Mutating an antibody Fv against a bacterial cupredoxin

The target was a copper-binding protein of the cupredoxin family from Alphaproteobacteria, possibly one domain of a longer chain.

Target sequence: MAGADATAKIDNFTFEPATLTVKTGTTVTWINEDDIPHTVVATNKAFRSKALDTDDKFSFTFTTPGSYEYFCSLHPHMKATVVVQ

Starting Fv: VH: DVQLQESGPSLVKPSQTLSLTCSVTGDSISKGVWSWIRKFPGNRLEYMGYVYDPDFTSYNPSLKSRISITRDTSKNQYYLDLNSVTTEDTATYYCANGGGTYWGQGTLVTVSA VL: DIVLTQSPATLSVTPGNSVSLSCRASQSVKHYLHWYQQKSHESPRLLIKYTSELLSGIPSRFSGSGSGTDFTLSINSVETEDFGMYFCQQRKGRLRTFGGGTKLEIK

Here is the predicted structure of the unmutated complex.
Amino acid sequence: MAGADATAKIDNFTFEPATLTVKTGTTVTWINEDDIPHTVVATNKAFRSKALDTDDKFSFTFTTPGSYEYFCSLHPHMKATVVVQ
Amino acid sequence: DVQLQESGPSLVKPSQTLSLTCSVTGDSISKGVWSWIRKFPGNRLEYMGYVYDPDFTSYNPSLKSRISITRDTSKNQYYLDLNSVTTEDTATYYCANGGGTYWGQGTLVTVSA
Amino acid sequence: DIVLTQSPATLSVTPGNSVSLSCRASQSVKHYLHWYQQKSHESPRLLIKYTSELLSGIPSRFSGSGSGTDFTLSINSVETEDFGMYFCQQRKGRLRTFGGGTKLEIK
Repeated sequence: MAGADATAKIDNFTFEPATLTVKTGTTVTWINEDDIPHTVVATNKAFRSKALDTDDKFSFTFTTPGSYEYFCSLHPHMKATVVVQ
Repeated sequence: DVQLQESGPSLVKPSQTLSLTCSVTGDSISKGVWSWIRKFPGNRLEYMGYVYDPDFTSYNPSLKSRISITRDTSKNQYYLDLNSVTTEDTATYYCANGGGTYWGQGTLVTVSA
Repeated sequence: DIVLTQSPATLSVTPGNSVSLSCRASQSVKHYLHWYQQKSHESPRLLIKYTSELLSGIPSRFSGSGSGTDFTLSINSVETEDFGMYFCQQRKGRLRTFGGGTKLEIK
């Protein structure tokens, strides 16, 4: 459990951090800290959240190494990457 | 270092449009949101709204019929237009980034006949 | 709109003493409550975000606590540079709102 969990934040129309590096098997949890809805959507369609209102969370467990670019489908210029090693 | 600077008129007549410019240096306004806040006499702060991009803005409902916030990324500037002003719009106007970590100096705008 | 009520309106303190400033929300804002300082003739300065996270460069004598509807900004051993206005702001609701402020002044 410890070391296999990571958190990403959505704040000021920005995913933080812009690049998150985790080990294979890590569960990443996104929390929306903005006062407007956002989504977390992988460019390769590996994951897609519903709209996350303030304080809503979305989690995904990364089981395959690789680079996963993702974005907010409501605000397409919001982009970030999870690097799974 | 990020700096924001308001500019525009200090005196506006009732029924006219109040137009202000925020010039941003040290960061690009193409990312994040960019806000306008005002402080009335008596120290009351009011969040006016923000712009994200041309297709996405958010406005204080009490101002929604009168307010427009726009941006020009080529100039790294964003703007406040407040229509049909009254003396109750007299305030110090601030621009600030969405997180509230950088603010302009503020500009006092007086609405008077 | 979420209304934030700050108390007291004015707080007189001798430098070196500690103070607590209250902010109460009309409905839960969870931890999405922020604190600003504004000195005379200056712009607001963000001190604390998300109830208790001090911004870089803010002295450790400042701290924030609370949750839901009741929040406190504490200043341990007030210094002369701390006098001025303090505002809370919530960022949970659709519209960001500020409290009416507490003026911290020398006794």

The site combined a largely hydrophobic loop patch (target Phe13, Ile36, His75, His77 and Met78) with an acidic surface (target Asp11, Glu33, Asp34, Asp35, Asp53 and Asp55). At the start, the heavy chain covered the first and the light chain faced the second. Residues were numbered sequentially along each chain, not by an antibody scheme. All structures and binding effects were predicted by computation; none was measured.

Step 1. Heavy Tyr52Arg was predicted to destabilize the complex severely relative to the starting Fv, the first parent. In CDR-H2, the tyrosine had rested against target Phe13 and His75; with arginine, no reliable binding pose emerged. A flexible, charged side chain was probably a poor substitute for a ring among rings.

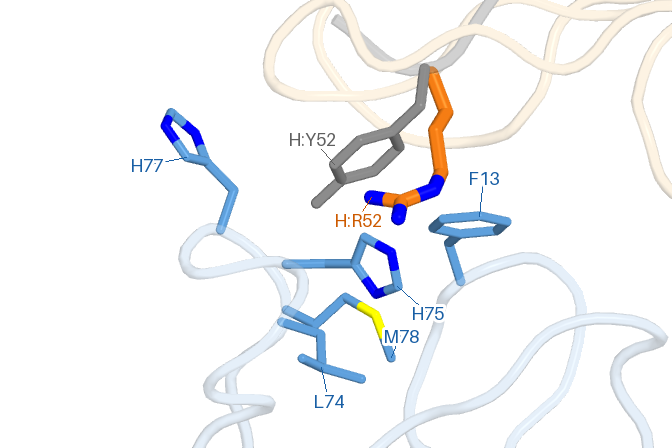
Heavy Tyr52Arg overlaid on the parent's pose near target Phe13 and His75, with the old side chain gray, the new orange and target residues blue. The close-ups each come from a single predicted structure, whose polar contacts are dashed; the discussion ignores those that don't recur across predictions.

Step 2. Heavy Gly32Arg was predicted to be strongly deleterious. This CDR-H1 glycine had only grazed target Asn12 and Phe13, and the mutant could not be placed with confidence. The loop may have lacked room for arginine.

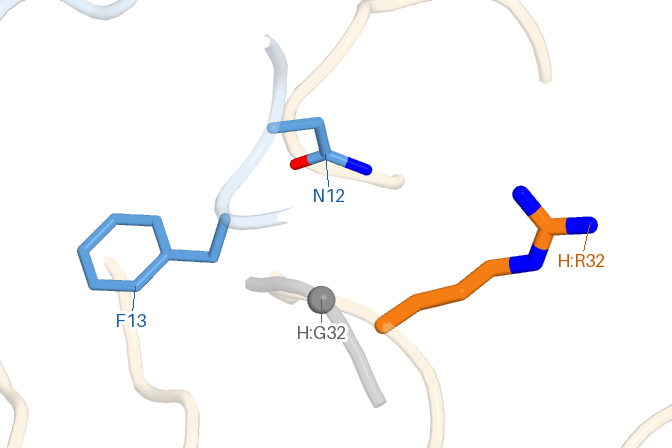
Heavy Gly32Arg overlaid on the parent's pose beside target Asn12 and Phe13.

Step 3. Heavy Gly32Asn/Tyr52Arg was predicted to destabilize the complex. The pose became uncertain where the parent had met target Asn12, Phe13 and His75. Given step 1, losing the tyrosine was a likely cause.

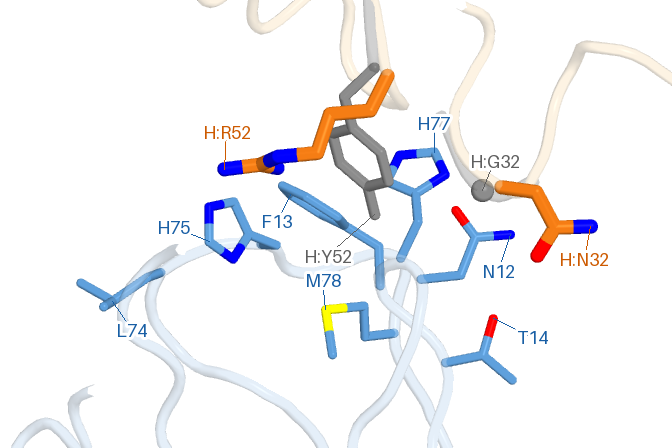
Heavy Gly32Asn/Tyr52Arg overlaid on the parent's pose near target Asn12, Phe13 and His75.

Step 4. For heavy Val33Leu/light Tyr50Asn, the predicted effect was deleterious. The CDR-H1 valine had touched target Phe13, while the CDR-L2 tyrosine had hydrogen-bonded to target Asp11 and Glu33. The mutant gave no dependable pose, and neither mutation could be blamed alone.

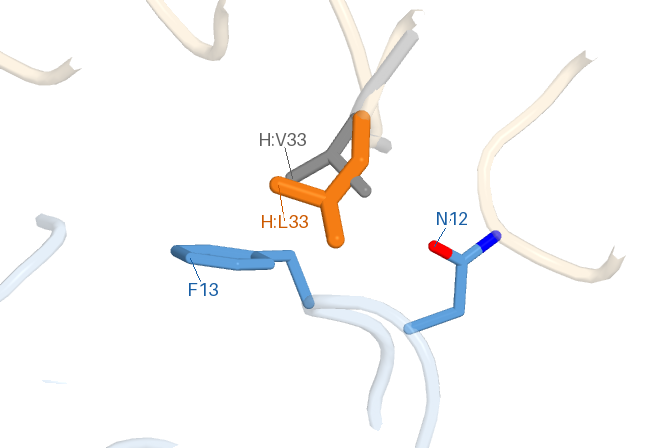
Heavy Val33Leu beside target Asn12 and Phe13.

Step 5. Heavy Val33Pro was predicted to stabilize the complex and became the parent. Like valine, proline lay against target Phe13. Elsewhere, heavy Phe56 lost its packing on that ring, and light Tyr50 its hydrogen bond to target Glu33. The contacts did not explain the gain, though proline may have stiffened the loop.

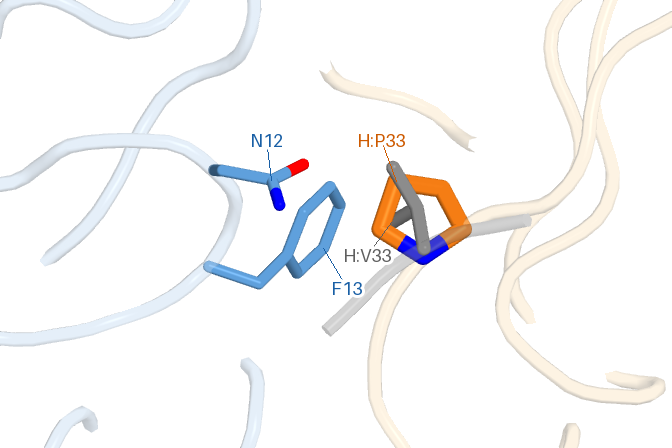
Heavy Val33Pro beside target Asn12 and Phe13.

Step 6. Light Leu54Ser was predicted to be neutral and was not kept. Neither side chain at this CDR-L2 position engaged the target consistently.

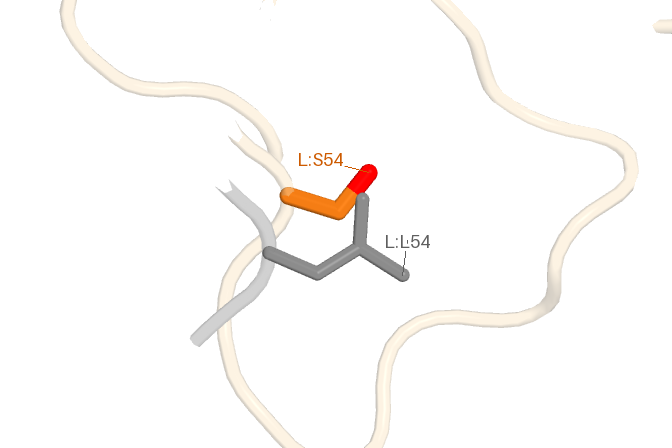
Light Leu54Ser, with no target residue close enough to draw.

Step 7. Heavy Tyr50Phe/light Arg91Lys was predicted to be beneficial, and both were carried forward. In CDR-H2, phenylalanine kept the contact with target Phe13 and added Ile36, a nonpolar setting that plausibly favored dropping the hydroxyl. In CDR-L3, lysine brushed target Asp35 and Thr54 as arginine had, and now Asp11 too. Heavy Pro33 also gained packing against target Asn12. The two contributions were not separated.

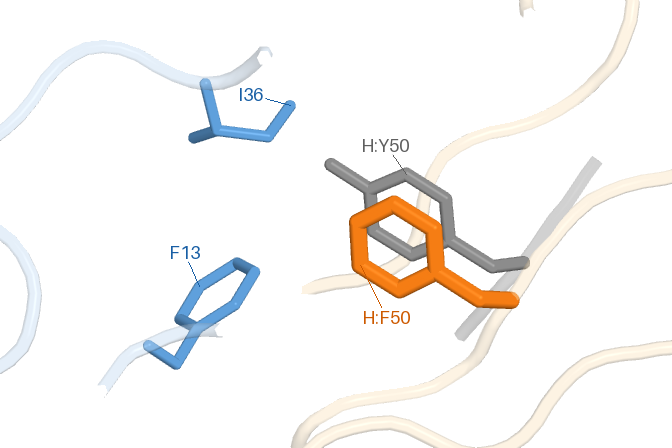
Heavy Tyr50Phe with target Phe13 and Ile36.

Step 8. Heavy Asp53Tyr/Asp55Gly with light His31Tyr was predicted to stabilize the complex, giving a new parent. Heavy Tyr53 packed against target His77, which the aspartate had scarcely reached; heavy position 55 made no lasting contact either way. In CDR-L1, histidine had skimmed target Glu33 and Asp55, whereas tyrosine packed against Glu33 and hydrogen-bonded to it. Either new ring could have helped, as could shedding two negative charges against an acidic target.

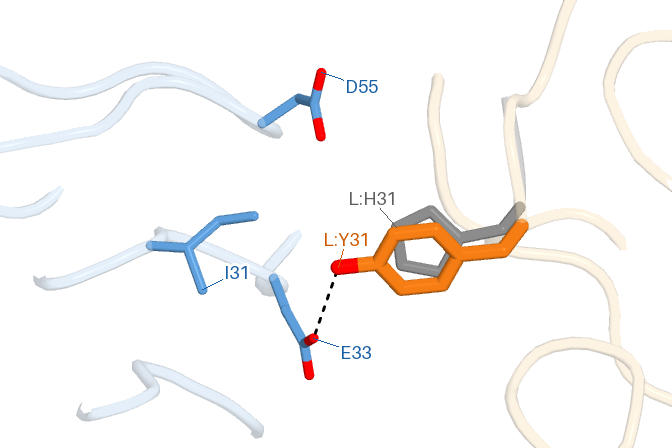
Light His31Tyr with target Ile31, Glu33 and Asp55.

Step 9. Light Lys92Tyr was predicted to be beneficial and was adopted. This CDR-L3 position retained its packing against target Thr54 and added a backbone hydrogen bond to it, while light Lys91 gained a hydrogen bond to target Asn12. The ring perhaps seated the loop better.

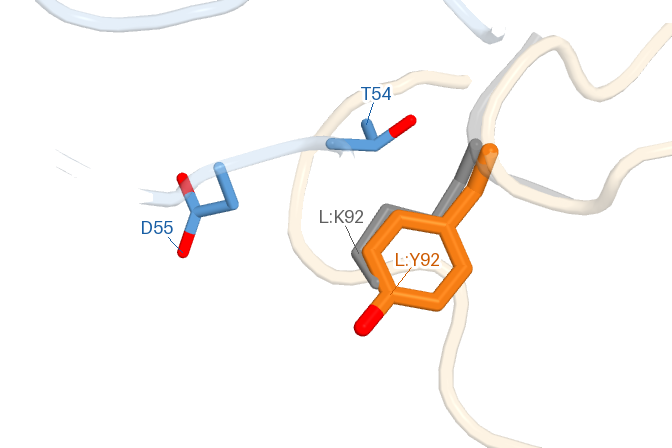
Light Lys92Tyr with target Thr54 and Asp55.

Step 10. Heavy Thr101Glu was predicted to destabilize the complex. Neither residue at this CDR-H3 position held a target contact, yet heavy Phe56 lost target Ile36, and light Lys91 lost a salt bridge to target Asp11 and its hydrogen bond to Asn12. The added charge seemed to act indirectly.

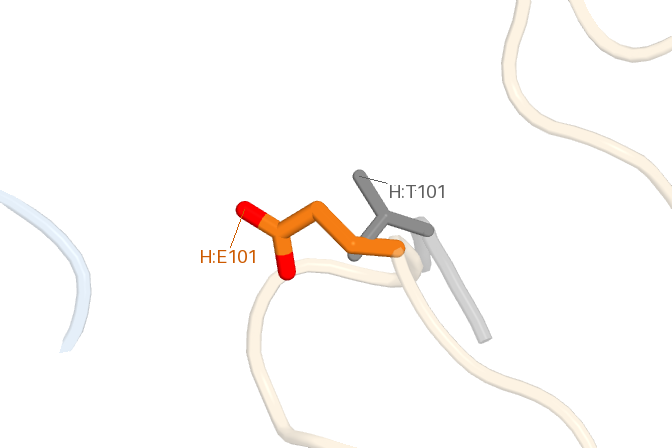
Heavy Thr101Glu, with no target residue within drawing range.

Step 11. The predicted effect of light Arg94Lys was neutral, so the parent stood. The CDR-L3 arginine had formed a salt bridge with target Asp53 that lysine did not maintain, suggesting that this pairing contributed little.

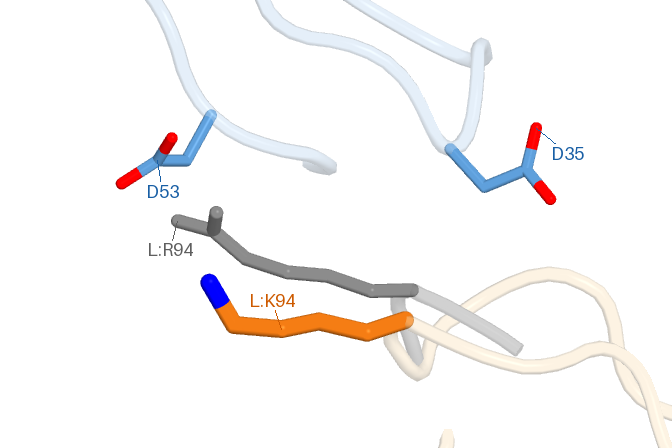
Light Arg94Lys with target Asp35 and Asp53.

Step 12. Light Tyr32Glu was predicted to be highly deleterious. The CDR-L1 tyrosine had lain across target Glu33, Thr54 and Asp55, hydrogen-bonding to the last. With glutamate the pose was unresolved, probably because a broad packing surface gave way to a negative charge between two carboxylates.

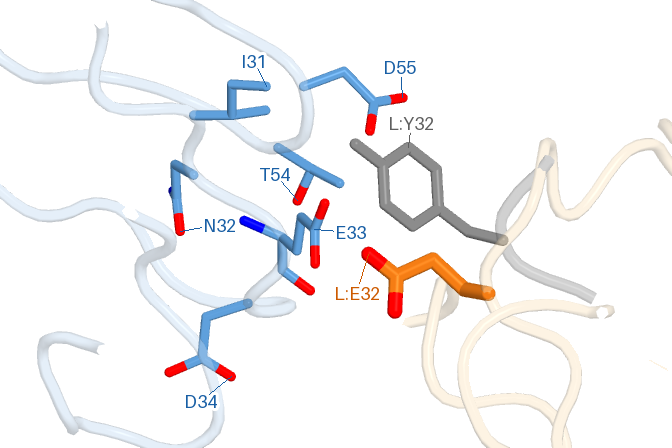
Light Tyr32Glu near target Glu33, Thr54 and Asp55.

Step 13. Heavy Ser30Thr was predicted to stabilize the complex and joined the parent. Neither residue made a persistent target contact, so the interface offered no explanation.

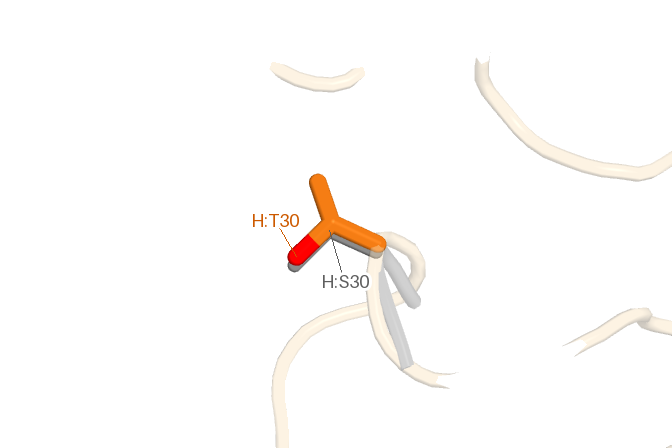
Heavy Ser30Thr, with no target residue near enough to show.

Step 14. Heavy Pro33Gln was predicted to be deleterious. Proline had packed against target Asn12 and Phe13, but glutamine kept only Phe13. The longer, more flexible side chain may have fitted this spot less snugly.

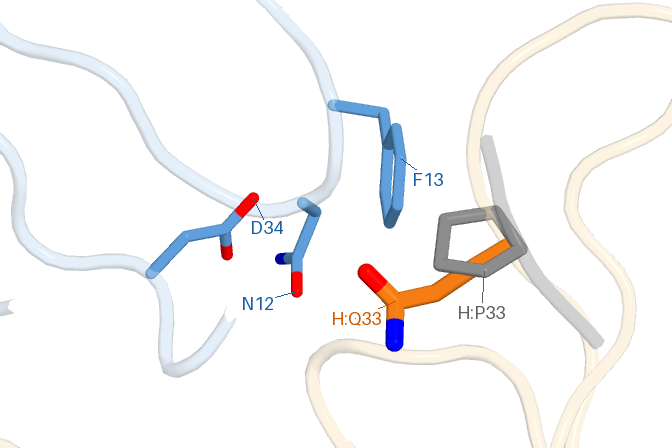
Heavy Pro33Gln with target Asn12, Phe13 and Asp34.

Step 15. A large destabilization was predicted for heavy Tyr52Leu. Leucine still touched target Phe13, but heavy Phe56 lost target Ile36 and light Lys91 lost its hydrogen bond to target Asn12. Together with step 1, this suggested that the tyrosine supported the wider interface in a way hydrophobicity alone could not.

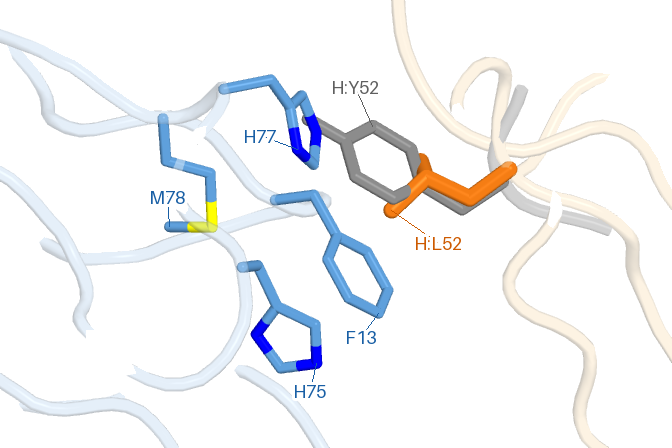
Heavy Tyr52Leu with target Phe13, His75, His77 and Met78.

Step 16. Heavy Pro33Asn/light Tyr31Arg was predicted to be beneficial and became the parent. Asparagine, shorter than glutamine, preserved packing against both target Asn12 and Phe13. Arginine stayed against target Glu33 and replaced the tyrosine's hydrogen bond with a salt bridge, although light Tyr92 lost its backbone hydrogen bond to target Thr54. Charge pairing was a plausible source of the gain, but neither mutation was tried alone.

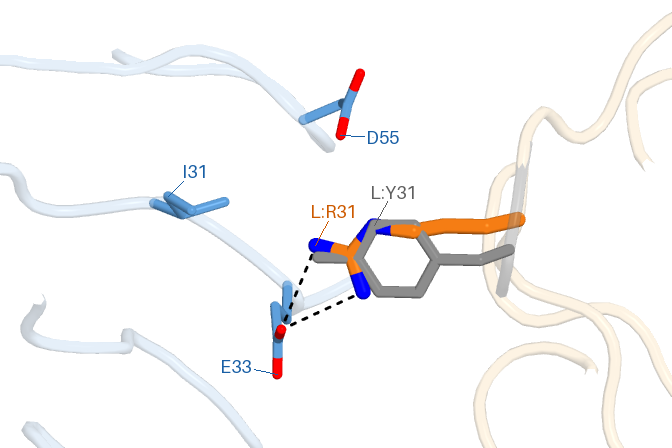
Light Tyr31Arg with target Ile31, Glu33 and Asp55.

Step 17. Heavy Pro54Ser with light Tyr32His/Tyr50Asn was predicted to destabilize the complex greatly. Serine gave up the proline's packing against target His77. Light His32 held target Thr54 and Asp55 but not Glu33, while light Asn50 lost the hydrogen bond to target Asp11 and only grazed Glu33. Packing also vanished between heavy Phe56 and target His75, and between light Lys30 and target Asp55. Light Lys49 replaced light Lys91 in the salt bridge to target Asp11, and heavy Tyr52 gained contacts with target His75 and the Met78 backbone, apparently without compensating. The loss could not be assigned to one mutation.

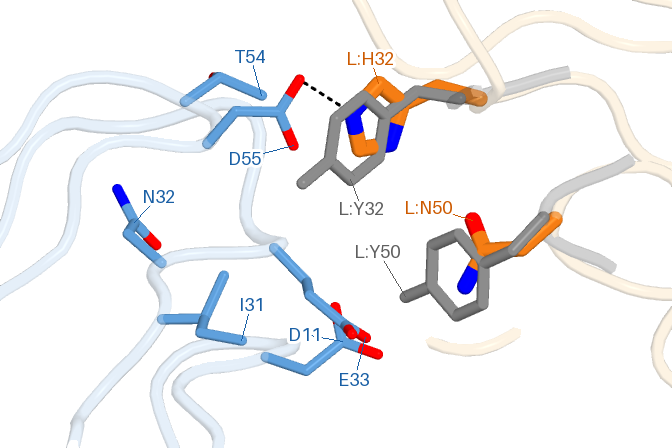
Light Tyr32His/Tyr50Asn near target Asp11, Glu33, Thr54 and Asp55.

The best design came from step 16 and was predicted to form a far more stable complex than the starting Fv, with a confidently modelled interface. It carried heavy Ser30Thr/Val33Asn/Tyr50Phe/Asp53Tyr/Asp55Gly and light His31Arg/Arg91Lys/Lys92Tyr.

Final Fv: VH: DVQLQESGPSLVKPSQTLSLTCSVTGDSITKGNWSWIRKFPGNRLEYMGFVYYPGFTSYNPSLKSRISITRDTSKNQYYLDLNSVTTEDTATYYCANGGGTYWGQGTLVTVSA VL: DIVLTQSPATLSVTPGNSVSLSCRASQSVKRYLHWYQQKSHESPRLLIKYTSELLSGIPSRFSGSGSGTDFTLSINSVETEDFGMYFCQQKYGRLRTFGGGTKLEIK

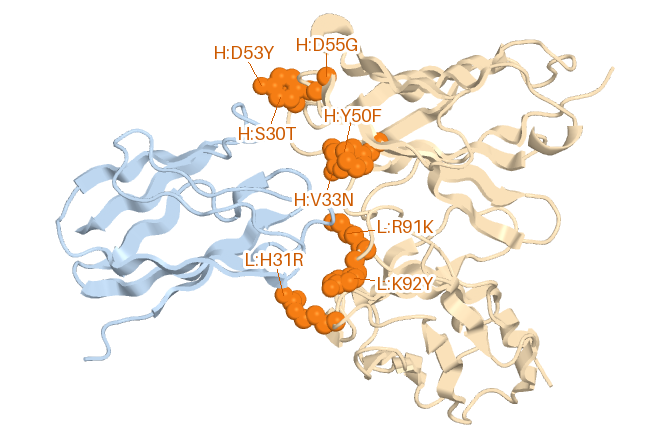
The final complex, with the target pale blue, the binder pale orange and side chains that differ from the start as orange spheres.

On the hydrophobic patch, the predictions favored a ring-rich CDR-H2: heavy Phe50, Tyr52 and Phe56 around target Phe13, with heavy Tyr53 and Pro54 against target His77. Heavy position 33 did best with a compact residue, proline or asparagine, touching both target Asn12 and Phe13. Threonine was preferred at heavy position 30, for reasons the contacts left open.

On the acidic surface, they favored positive charges mixed with tyrosines. Light Lys30, Arg31, Lys91 and Arg96 paired with target Asp55, Glu33, Asp11 plus Asp34, and Asp35, respectively. Light Tyr32 and Tyr50 supplied packing and hydrogen bonds, and light Tyr92 covered target Thr54. The predictions disfavored replacing heavy Tyr52 or light Tyr32, placing arginine at heavy position 32 or glutamine at 33, and adding glutamate at heavy position 101. Variants lacking light Tyr50 also fared poorly, though it was never mutated alone.